Researcher: The site on adipose-secreted signaling protein mixes greasy side chains with arginines and lysines, spread over strands and loops. How does a small helical binder cover the nonpolar parts while satisfying the charges beside them?

The target is: MCASTVKKGHVNFGSENFVPKDNTITIRQTSPGQVQIGLGFLRYQHTYSISIDIPKFYFMGYELESILDAAEKSEPNVNCKIVNISEKENTYEITVEFHANKERLLKEELTLSLENNDNLTIEFIARVLGPGKGTPLLKNGIKCIGVSRDELSDT

The starting minibinder, 64 residues long, is: PEGMSPAELIRRYVEIYMMIVQNNNFSEESQDELDRLIDQMSDEALREAQRQVDEALLQQFQQQ

Structure prediction before any mutation:
């Protein structure tokens, strides 16, 4: 961090907010109708709120009303559920509640069944670290909002 | 030898991670090896490995 490029000299609360490029959630289209979201490292049995700005064109031209309807009708995933979708100028901001209930490299999927047999699958990839491992920096857009009982007894 | 250097650990981590994700094979065997690497890595090495994974995934699709 201190070996990074020239800085502007501003002081920030929580210094991570000033240099987001190396610490951003990755979003990529792996194939038509398939989006992969890289969450980086998460902690086992922690619950996260994840906010992601997905380019509108990944939604194949559908409007917010159709996307919300598809989200309500999507197959439930208790470990990864959409809690809000809002429209921005060039993106849809999707907020997801993610429960890191399995260790190891974890994939959680959500499929939005849009109209005309169009489907959008959103894959969340995270490396979930077990108890006793250090705490790598959370990517921008990820906030811990809860911890399961067993993790709170960490000594 | 006493074990892998940090650079070797990172390289193996990236290789296995990419294999798991690209092959959509989240099997226990692949995960066991990744876990063994992680147990040997410092927090700094893990951050670097994740940065390299992110970069590799993005570059691979941009070149196709």
């Amino acid at each position: 961090m201190c070996a990074s490029t020239v800085k502007k000299g501003h002081v920030n609360f929580g210094s991570e907010n000033f240099v987001p490029k190396d610490n951003t959630i990755t979003i990529r289209q792996t194939s038509p109708g398939q989006v992969q979201i890289g969450l980086g490292f998460l902690r086992y049995q922690h619950t996260y709120s994840i906010s992601i700005d997905i380019p509108k064109f990944y939604f194949m031209g559908y409007e917010l009303e159709s996307i919300l309807d598809a989200a309500e009708k999507s197959e439930p995933n208790v470990n990864c559920k959409i809690v809000n979708i809002s429209e921005k100028e060039n993106t849809y901001e999707i907020t997801v509640e993610f429960h890191a209930n399995k260790e190891r490299l974890l994939k959680e999927e959500l499929t939005l069944s849009l109209e005309n047999n169009d489907n959008l699958t959103i894959e969340f990839i995270a490396r979930v670290l077990g108890p006793g491992k250090g705490t790598p920096l959370l990517k921008n857009g990820i906030k811990c909002i809860g911890v399961s009982r067993d993790e709170l007894s960490d000594t | 030898p006493e074990g892998m250097s940090p650079a070797e650990l990172i390289r193996r981590y990236v290789e296995i991670y990419m294999m798991i994700v690209q092959n959509n094979n989240f099997s226990e065997e692949s995960q066991d090896e990744l876990d063994r690497l992680i147990d040997q890595m410092s927090d700094e090495a893990l951050r670097e490995a994740q940065r390299q994974v992110d970069e590799a995934l993005l570059q691979q699709f941009q070149q196709q």

Modeller: Its first two helices converge on the target's Leu105, the second brings aspartates to the target's arginines, and the third runs past the target's Phe41 toward Arg28. All structures and binding effects here are computed, not measured.

Researcher: Take phenylalanine in place of Tyr13, in the binder's first helix.

Modeller: It is predicted to be tolerated, with no real change in rank. Either ring rests against the target's Phe41, so the hydroxyl seems dispensable here. The starting design remains the parent sequence, the best so far, on which the next mutation is made.

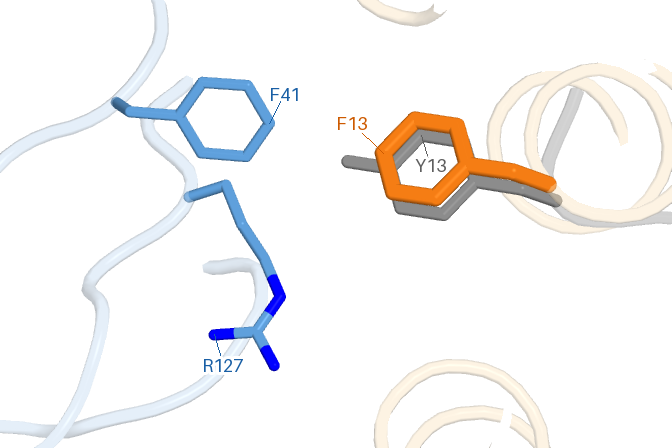
Phenylalanine (orange) in place of Tyr13 (gray), with the target's Phe41 and Arg127 (blue). Here and below, any dashes link polar atoms that lie close in one sampled model; the description keeps to bonds found in a majority of the models.

Researcher: What about isoleucine in place of Arg47, in the third helix?

Modeller: That ranks about level and is not kept. The arginine only grazes the target's Phe41, Pro136 and Leu137, and isoleucine still grazes Phe41 and Pro136. Elsewhere, the binder's Gln60 gains a hydrogen bond to the target's Arg28, without evident benefit.

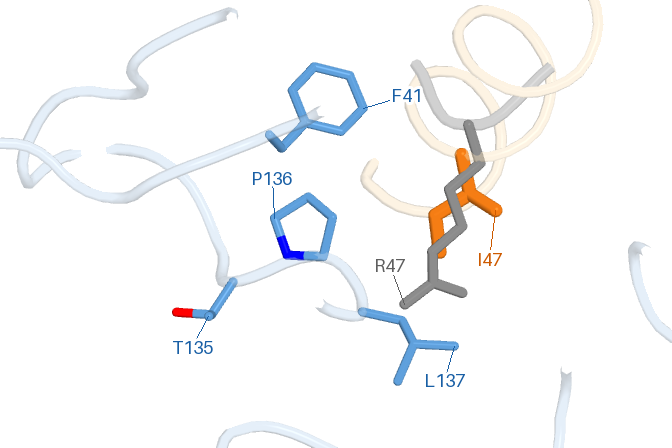
Isoleucine in place of Arg47, with the target's Phe41, Thr135, Pro136 and Leu137.

Researcher: And isoleucine in place of Gln50, a turn further on?

Modeller: It ranks lower. Glutamine lies against the target's Gly40 and Phe41, but with isoleucine the binder cannot be placed reliably. A branched, nonpolar side chain may fit poorly there, though the structure is too uncertain to say.

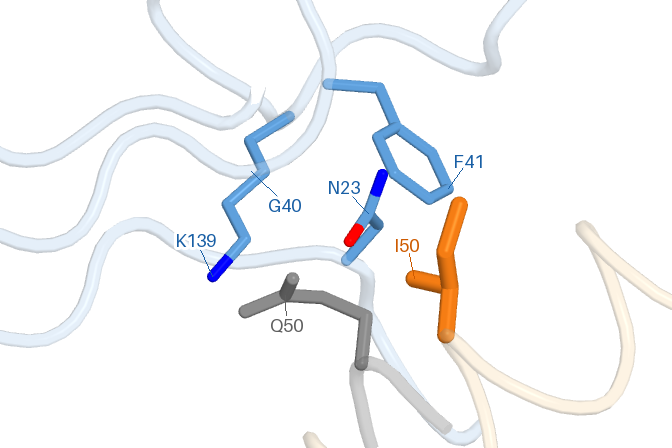
Isoleucine in place of Gln50, with the target's Asn23, Gly40, Phe41 and Lys139.

Researcher: How does asparagine in place of Gln31 fare, in the second helix?

Modeller: It comes out ahead in the prediction and enters the parent sequence. Both amides contact the target's Arg104 and Leu105 and hydrogen-bond to the Leu105 backbone. The shorter one may let neighbours settle closer: the binder's Val21 now meets the target's Ile125, and its Phe26 meets Leu106. The gain comes despite the binder's Asp32 and Asp35 losing their salt bridges to Arg104.

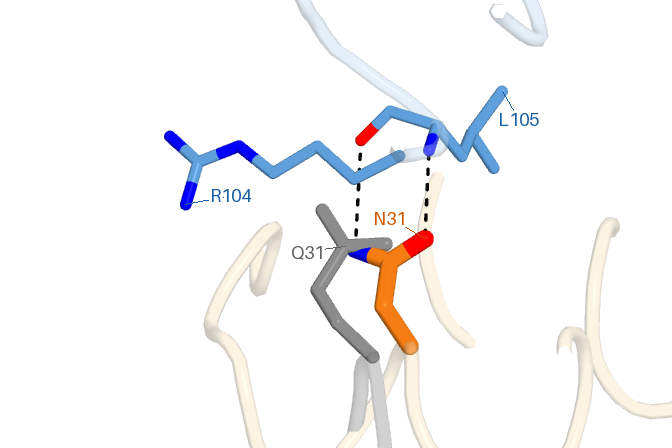
Asparagine in place of Gln31, with the target's Arg104 and Leu105.

Researcher: What does leucine in place of Phe61 do, near the end of the third helix?

Modeller: The prediction is essentially unchanged, so phenylalanine stays. Leucine leans on the target's Arg28 as the ring does, suggesting that this contact needs no aromatic group.

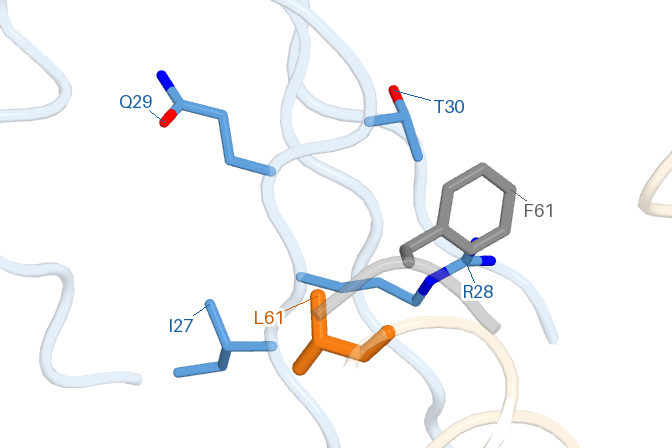
Leucine in place of Phe61, with the target's Ile27, Arg28, Gln29 and Thr30.

Researcher: Suppose the first helix has tyrosine in place of Val21.

Modeller: That design is less likely to bind, by the model. Tyrosine keeps valine's contact with the target's Ile125 and adds a hydrogen bond to Gln36, and the second helix gains contacts with the target's arginines. But the binder's Asn24 loses its hydrogen bond to the target's Lys107, and its Phe26 leaves Leu106 and Ile125. The large ring probably crowds out that binder loop.

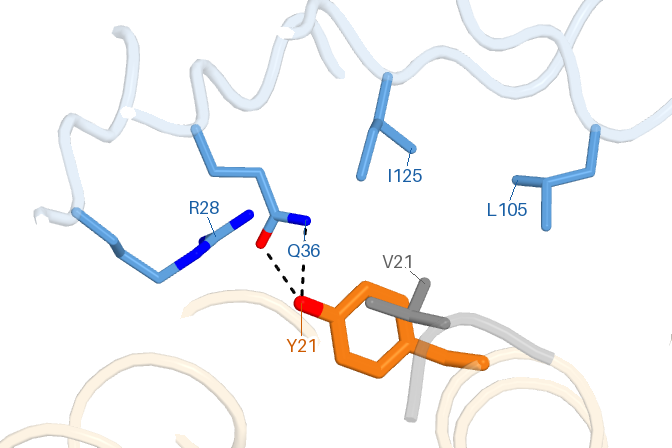
Tyrosine in place of Val21, with the target's Arg28, Gln36, Leu105 and Ile125.

Researcher: And tyrosine in place of Ile38, in the second helix?

Modeller: This is predicted to be advantageous and is carried forward. Like isoleucine, tyrosine lies against the target's Arg127, Leu129 and Lys133 and makes a backbone hydrogen bond to Lys133. It adds hydrogen bonds to the target's Glu103 and the backbone of Gly130. A ring with a polar tip plausibly suits a hydrocarbon patch with a polar rim, even though the binder's Tyr13 loses touch with the target's Phe41.

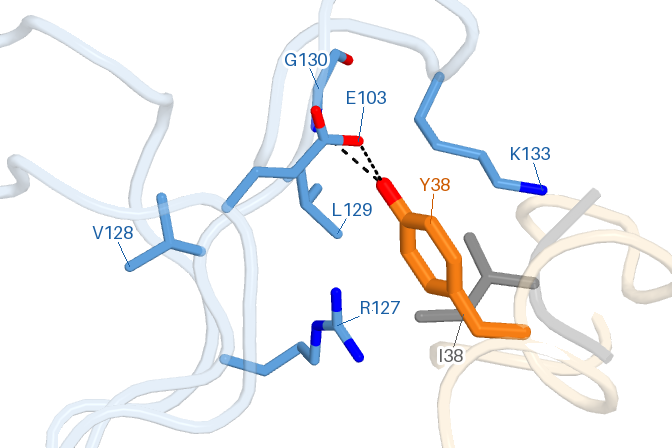
Tyrosine in place of Ile38, with the target's Glu103, Arg127, Leu129, Gly130 and Lys133.

Researcher: What happens with isoleucine in place of Glu55, in the third helix?

Modeller: It comes out behind in the prediction. Neither side chain has a lasting contact with the target, so the interface does not explain this. Replacing a helix-friendly, soluble residue with a branched, greasy one might unsettle the binder itself.

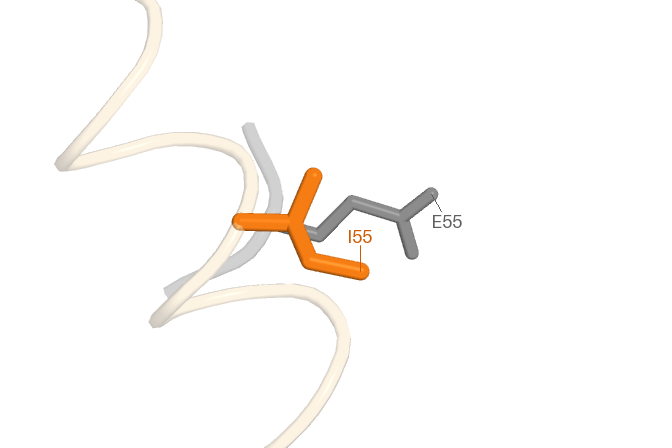
Isoleucine in place of Glu55, with no target residue near enough to be drawn.

Researcher: How about lysine in place of Leu46, early in that helix?

Modeller: It is predicted to be severely damaging. Leucine nestles against the target's Phe41 and Lys133, whereas lysine holds on to nothing. The binder shifts and, despite some new contacts, its Tyr38 loses its hold on the target's Gly130 and Lys133. The likely cause is lost nonpolar packing, perhaps worsened by a positive charge near Lys133.

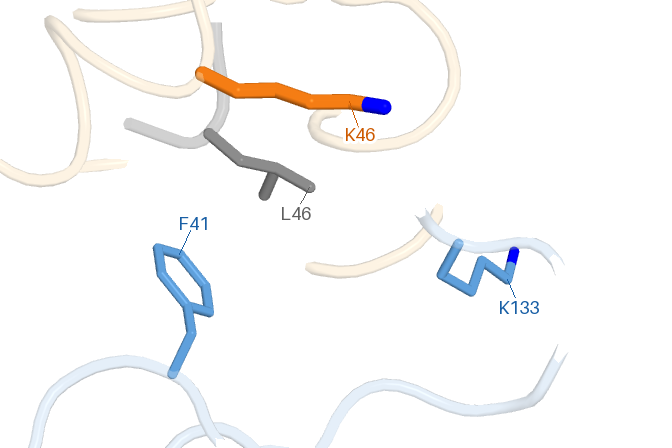
Lysine in place of Leu46, with the target's Phe41 and Lys133.

Researcher: What of histidine in place of Gln60, toward the binder's C-terminus?

Modeller: The mutation ranks lower. Glutamine hydrogen-bonds to the target's Arg28, while histidine merely rests against it. The flexible amide may be the better partner for an arginine.

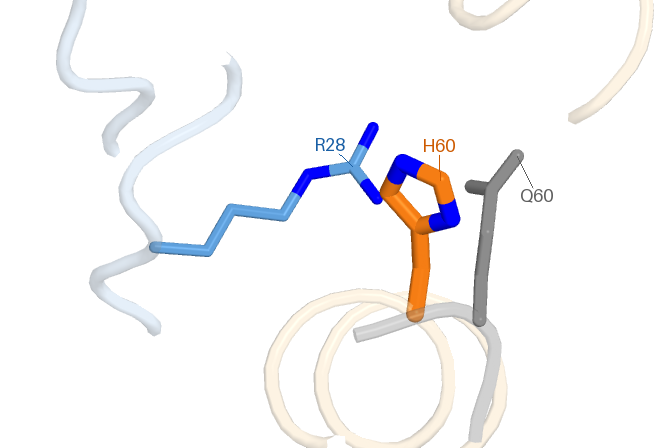
Histidine in place of Gln60, with the target's Arg28.

Researcher: And methionine in place of Leu57, a turn earlier?

Modeller: By the model, it is less likely to bind, so leucine stays. Leucine sits against the target's Arg28, whereas methionine only brushes Thr26, Arg28 and Gln36. In this parent sequence, nothing appears to make up for the looser contact.

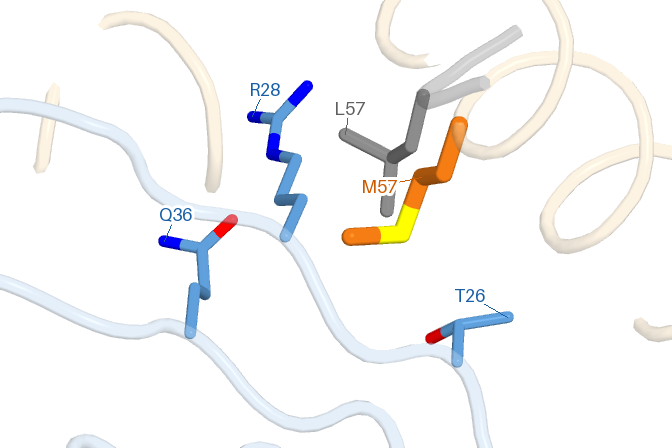
Methionine in place of Leu57, with the target's Thr26, Arg28 and Gln36.

Researcher: What does the model make of alanine in place of Phe61?

Modeller: It ranks higher and joins the parent sequence. Even alanine's methyl group reaches the target's Arg28, as the ring does. Since leucine is neutral here, bulk seems unnecessary, and alanine may favor the helix, but the contacts do not explain the gain.

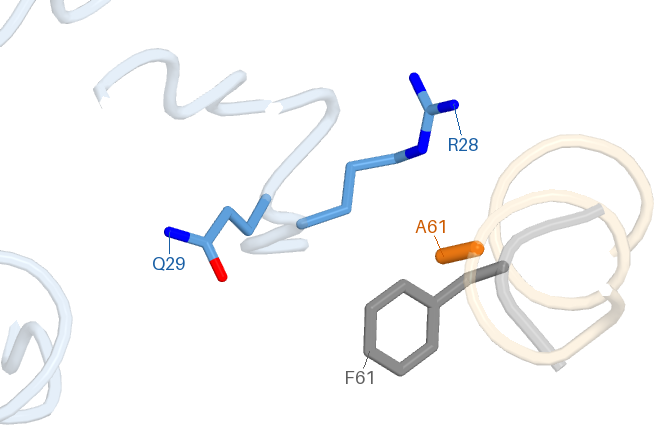
Alanine in place of Phe61, with the target's Arg28 and Gln29.

Researcher: With Ala61 present, how does histidine in place of Gln60 do?

Modeller: It again comes out behind in the prediction. Glutamine only skims the target's Arg28 in this parent, and histidine hydrogen-bonds to it through the backbone, so a lost bond at this position cannot explain both results. The binder shifts, gaining salt bridges to the target's Arg104 and Lys133, but its Tyr38 gives up the hydrogen bonds to Glu103 and Gly130. That distant loss may be the cost.

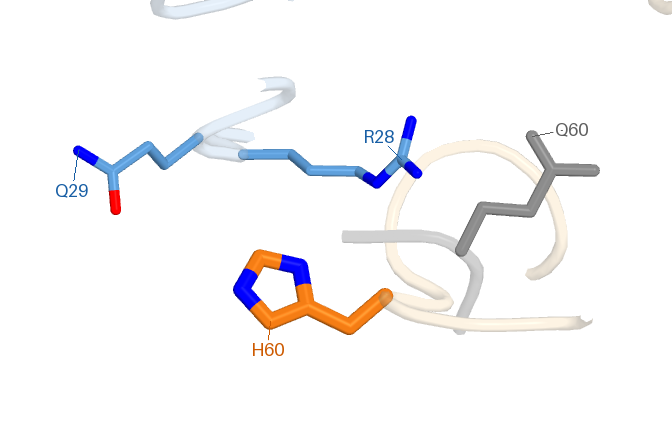
Histidine in place of Gln60, with the target's Arg28 and Gln29, the old binder laid onto the new pose.

Researcher: And methionine in place of Leu57 on that same parent?

Modeller: Now it is predicted to be advantageous, and it is kept. Methionine gives up leucine's contact with the target's Arg28 and only brushes Thr26 and Gly38. The binder's Leu46, Gln50 and Ala61 also lose contacts, but its Tyr17 gains the target's Phe41, its Asp35 pairs with Arg104, and its Tyr38 settles against Glu103. The benefit probably lies in those adjustments. The parents in the two methionine trials differ only at position 61, so the effect appears to depend on that neighbour.

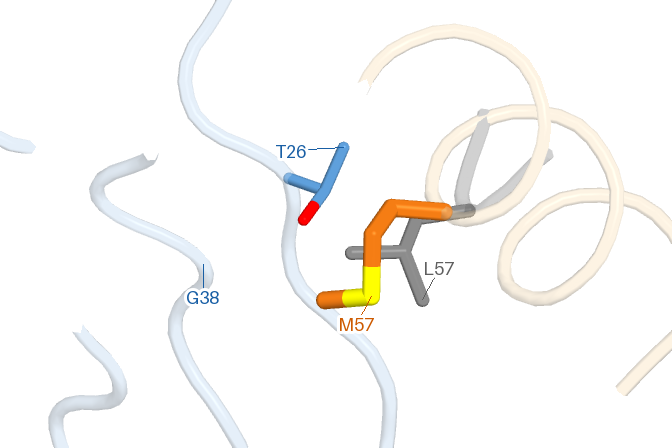
Methionine in place of Leu57, with the target's Thr26 and Gly38, the old binder laid onto the new pose.

Researcher: Consider glycine in place of Leu46.

Modeller: It ranks far lower. Leucine's contact with the target's Lys133 disappears, and the binder's Tyr38 comes away from Glu103 and Arg127, with some new contacts forming elsewhere. Glycine can also weaken a helix. Since both lysine and glycine fare badly, the common cause is probably the loss of leucine's nonpolar bulk.

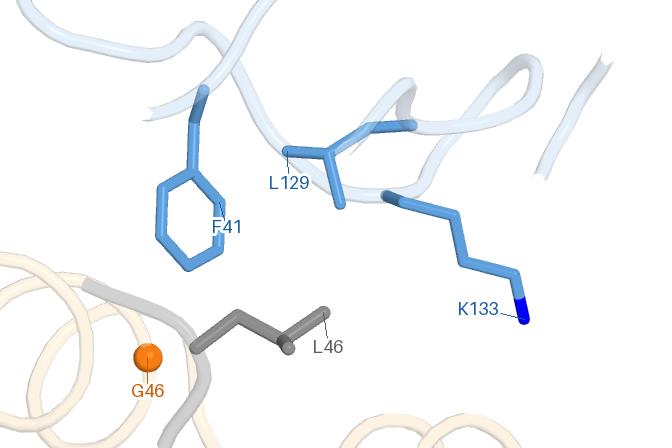
Glycine in place of Leu46, with the target's Phe41, Leu129 and Lys133.

Researcher: What about methionine in place of Leu58, in the third helix?

Modeller: It is predicted to be tolerated but brings no gain, and leucine stays. Leucine just reaches the target's Thr26, and methionine adds only glancing contact with Asp22 and Thr24. The position seems too peripheral for this swap to matter.

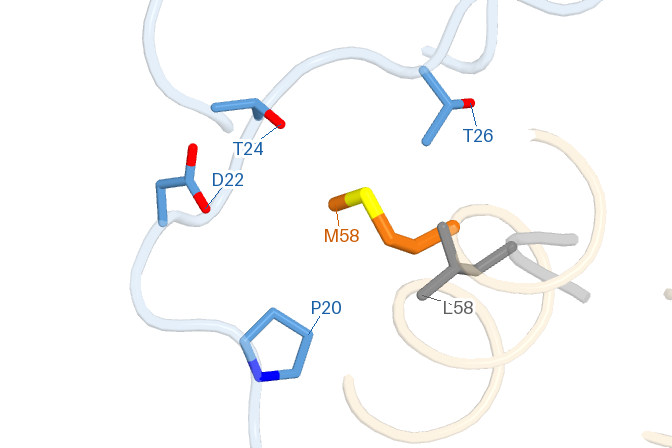
Methionine in place of Leu58, with the target's Pro20, Asp22, Thr24 and Thr26.

Researcher: And tryptophan in place of Arg47?

Modeller: That is much less likely to bind, by the model. Arginine here only grazes the target's Thr135, while tryptophan presses against Phe18, Val19, Phe41 and Leu137. But the pose moves, parting the binder's Tyr17 from Phe41 and its Tyr38 from the target's Glu103. Isoleucine is neutral on an earlier parent, so the trouble is probably size more than lost charge.

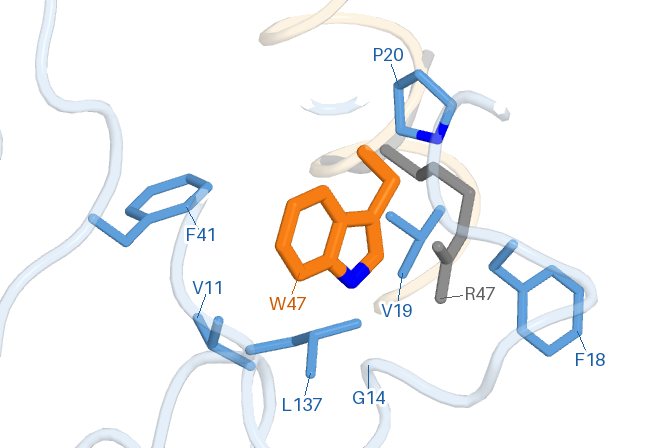
Tryptophan in place of Arg47, with the target's Phe18, Val19, Phe41 and Leu137, the old binder laid onto the new pose.

Researcher: How does leucine in place of Ile20 fare, in the first helix?

Modeller: It comes out far behind in the prediction. Both isomers contact the target's Leu105, yet the binder shifts. Its Val21 and Gln50 gain contacts, while its Tyr17 leaves the target's Phe41, its Phe26 leaves Leu106, and its Tyr38 loses the hydrogen bond to Glu103. Isoleucine's exact shape may set how the helices sit around Leu105.

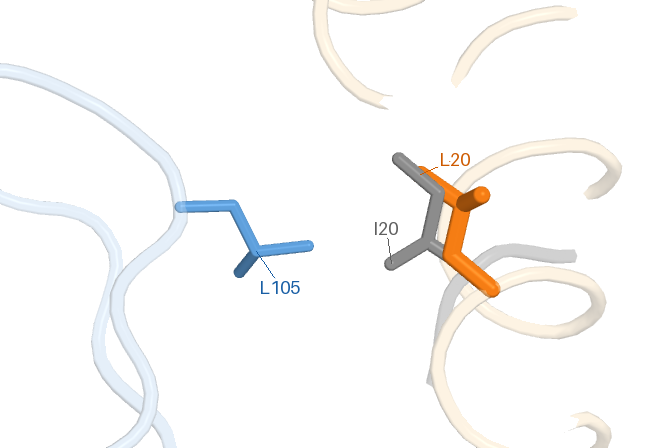
Leucine in place of Ile20, with the target's Leu105.

Researcher: And aspartate in place of Asn24, in the loop after that helix?

Modeller: It is predicted to be strongly damaging. Asparagine hydrogen-bonds to both Lys107 and Glu123 of the target. Aspartate forms a salt bridge with Lys107, but it lacks the amide's donor group and probably repels Glu123. The binder shifts, making some new contacts but pulling its Tyr17 off the target's Phe41 and its Tyr38 off Glu103.

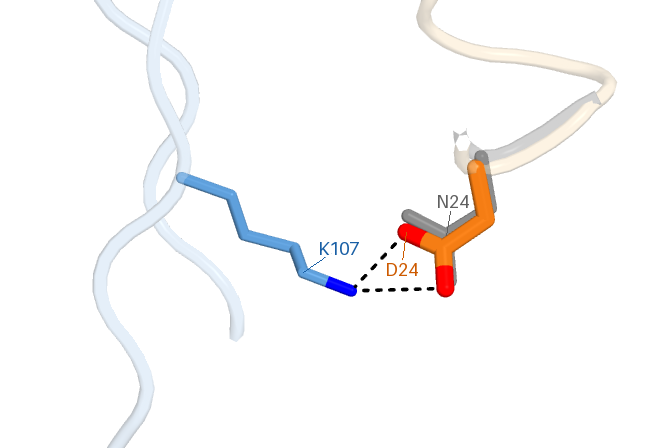
Aspartate in place of Asn24, with the target's Lys107, the old binder laid onto the new pose.

Researcher: Which design is best overall?

Modeller: The one with asparagine in place of Gln31, tyrosine in place of Ile38, methionine in place of Leu57 and alanine in place of Phe61. It ranks far higher than the start, and its interface is predicted with confidence.

Its sequence is: PEGMSPAELIRRYVEIYMMIVQNNNFSEESNDELDRLYDQMSDEALREAQRQVDEAMLQQAQQQ

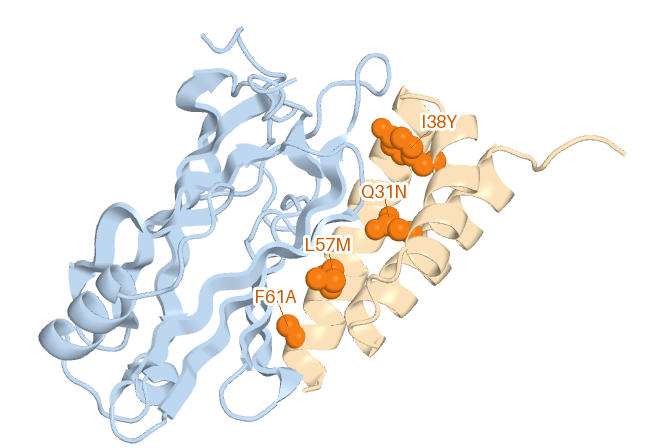
The final complex, target pale blue and binder pale orange, with side chains that differ from the start as orange spheres.

Researcher: So what does this target want from a binder?

Modeller: The predictions favor a nonpolar cluster around the target's Leu105, formed by the binder's Tyr17, Ile20, Phe26 and Leu34, with a compact residue at 21. Beside it they favor amides: Asn24 between the target's Lys107 and Glu123, and the short Asn31 at the Leu105 backbone. Acidic binder residues at 28, 32, 35 and 54 meet the target's Arg104, Arg127 and Lys139, though no mutation tests them directly.

At the target's Lys133, the predictions favor leucine at binder position 46 and tyrosine at 38, reaching on to Glu103 and Gly130. Further along the binder, they prefer glutamine at 50 and 60, glutamate at 55, and methionine at 57 when alanine occupies 61.

They disfavor large rings at 21 or 47, leucine at 20, an acid at 24, and lysine or glycine at 46. Above all, they count against a new local contact that pulls the binder off its existing hold.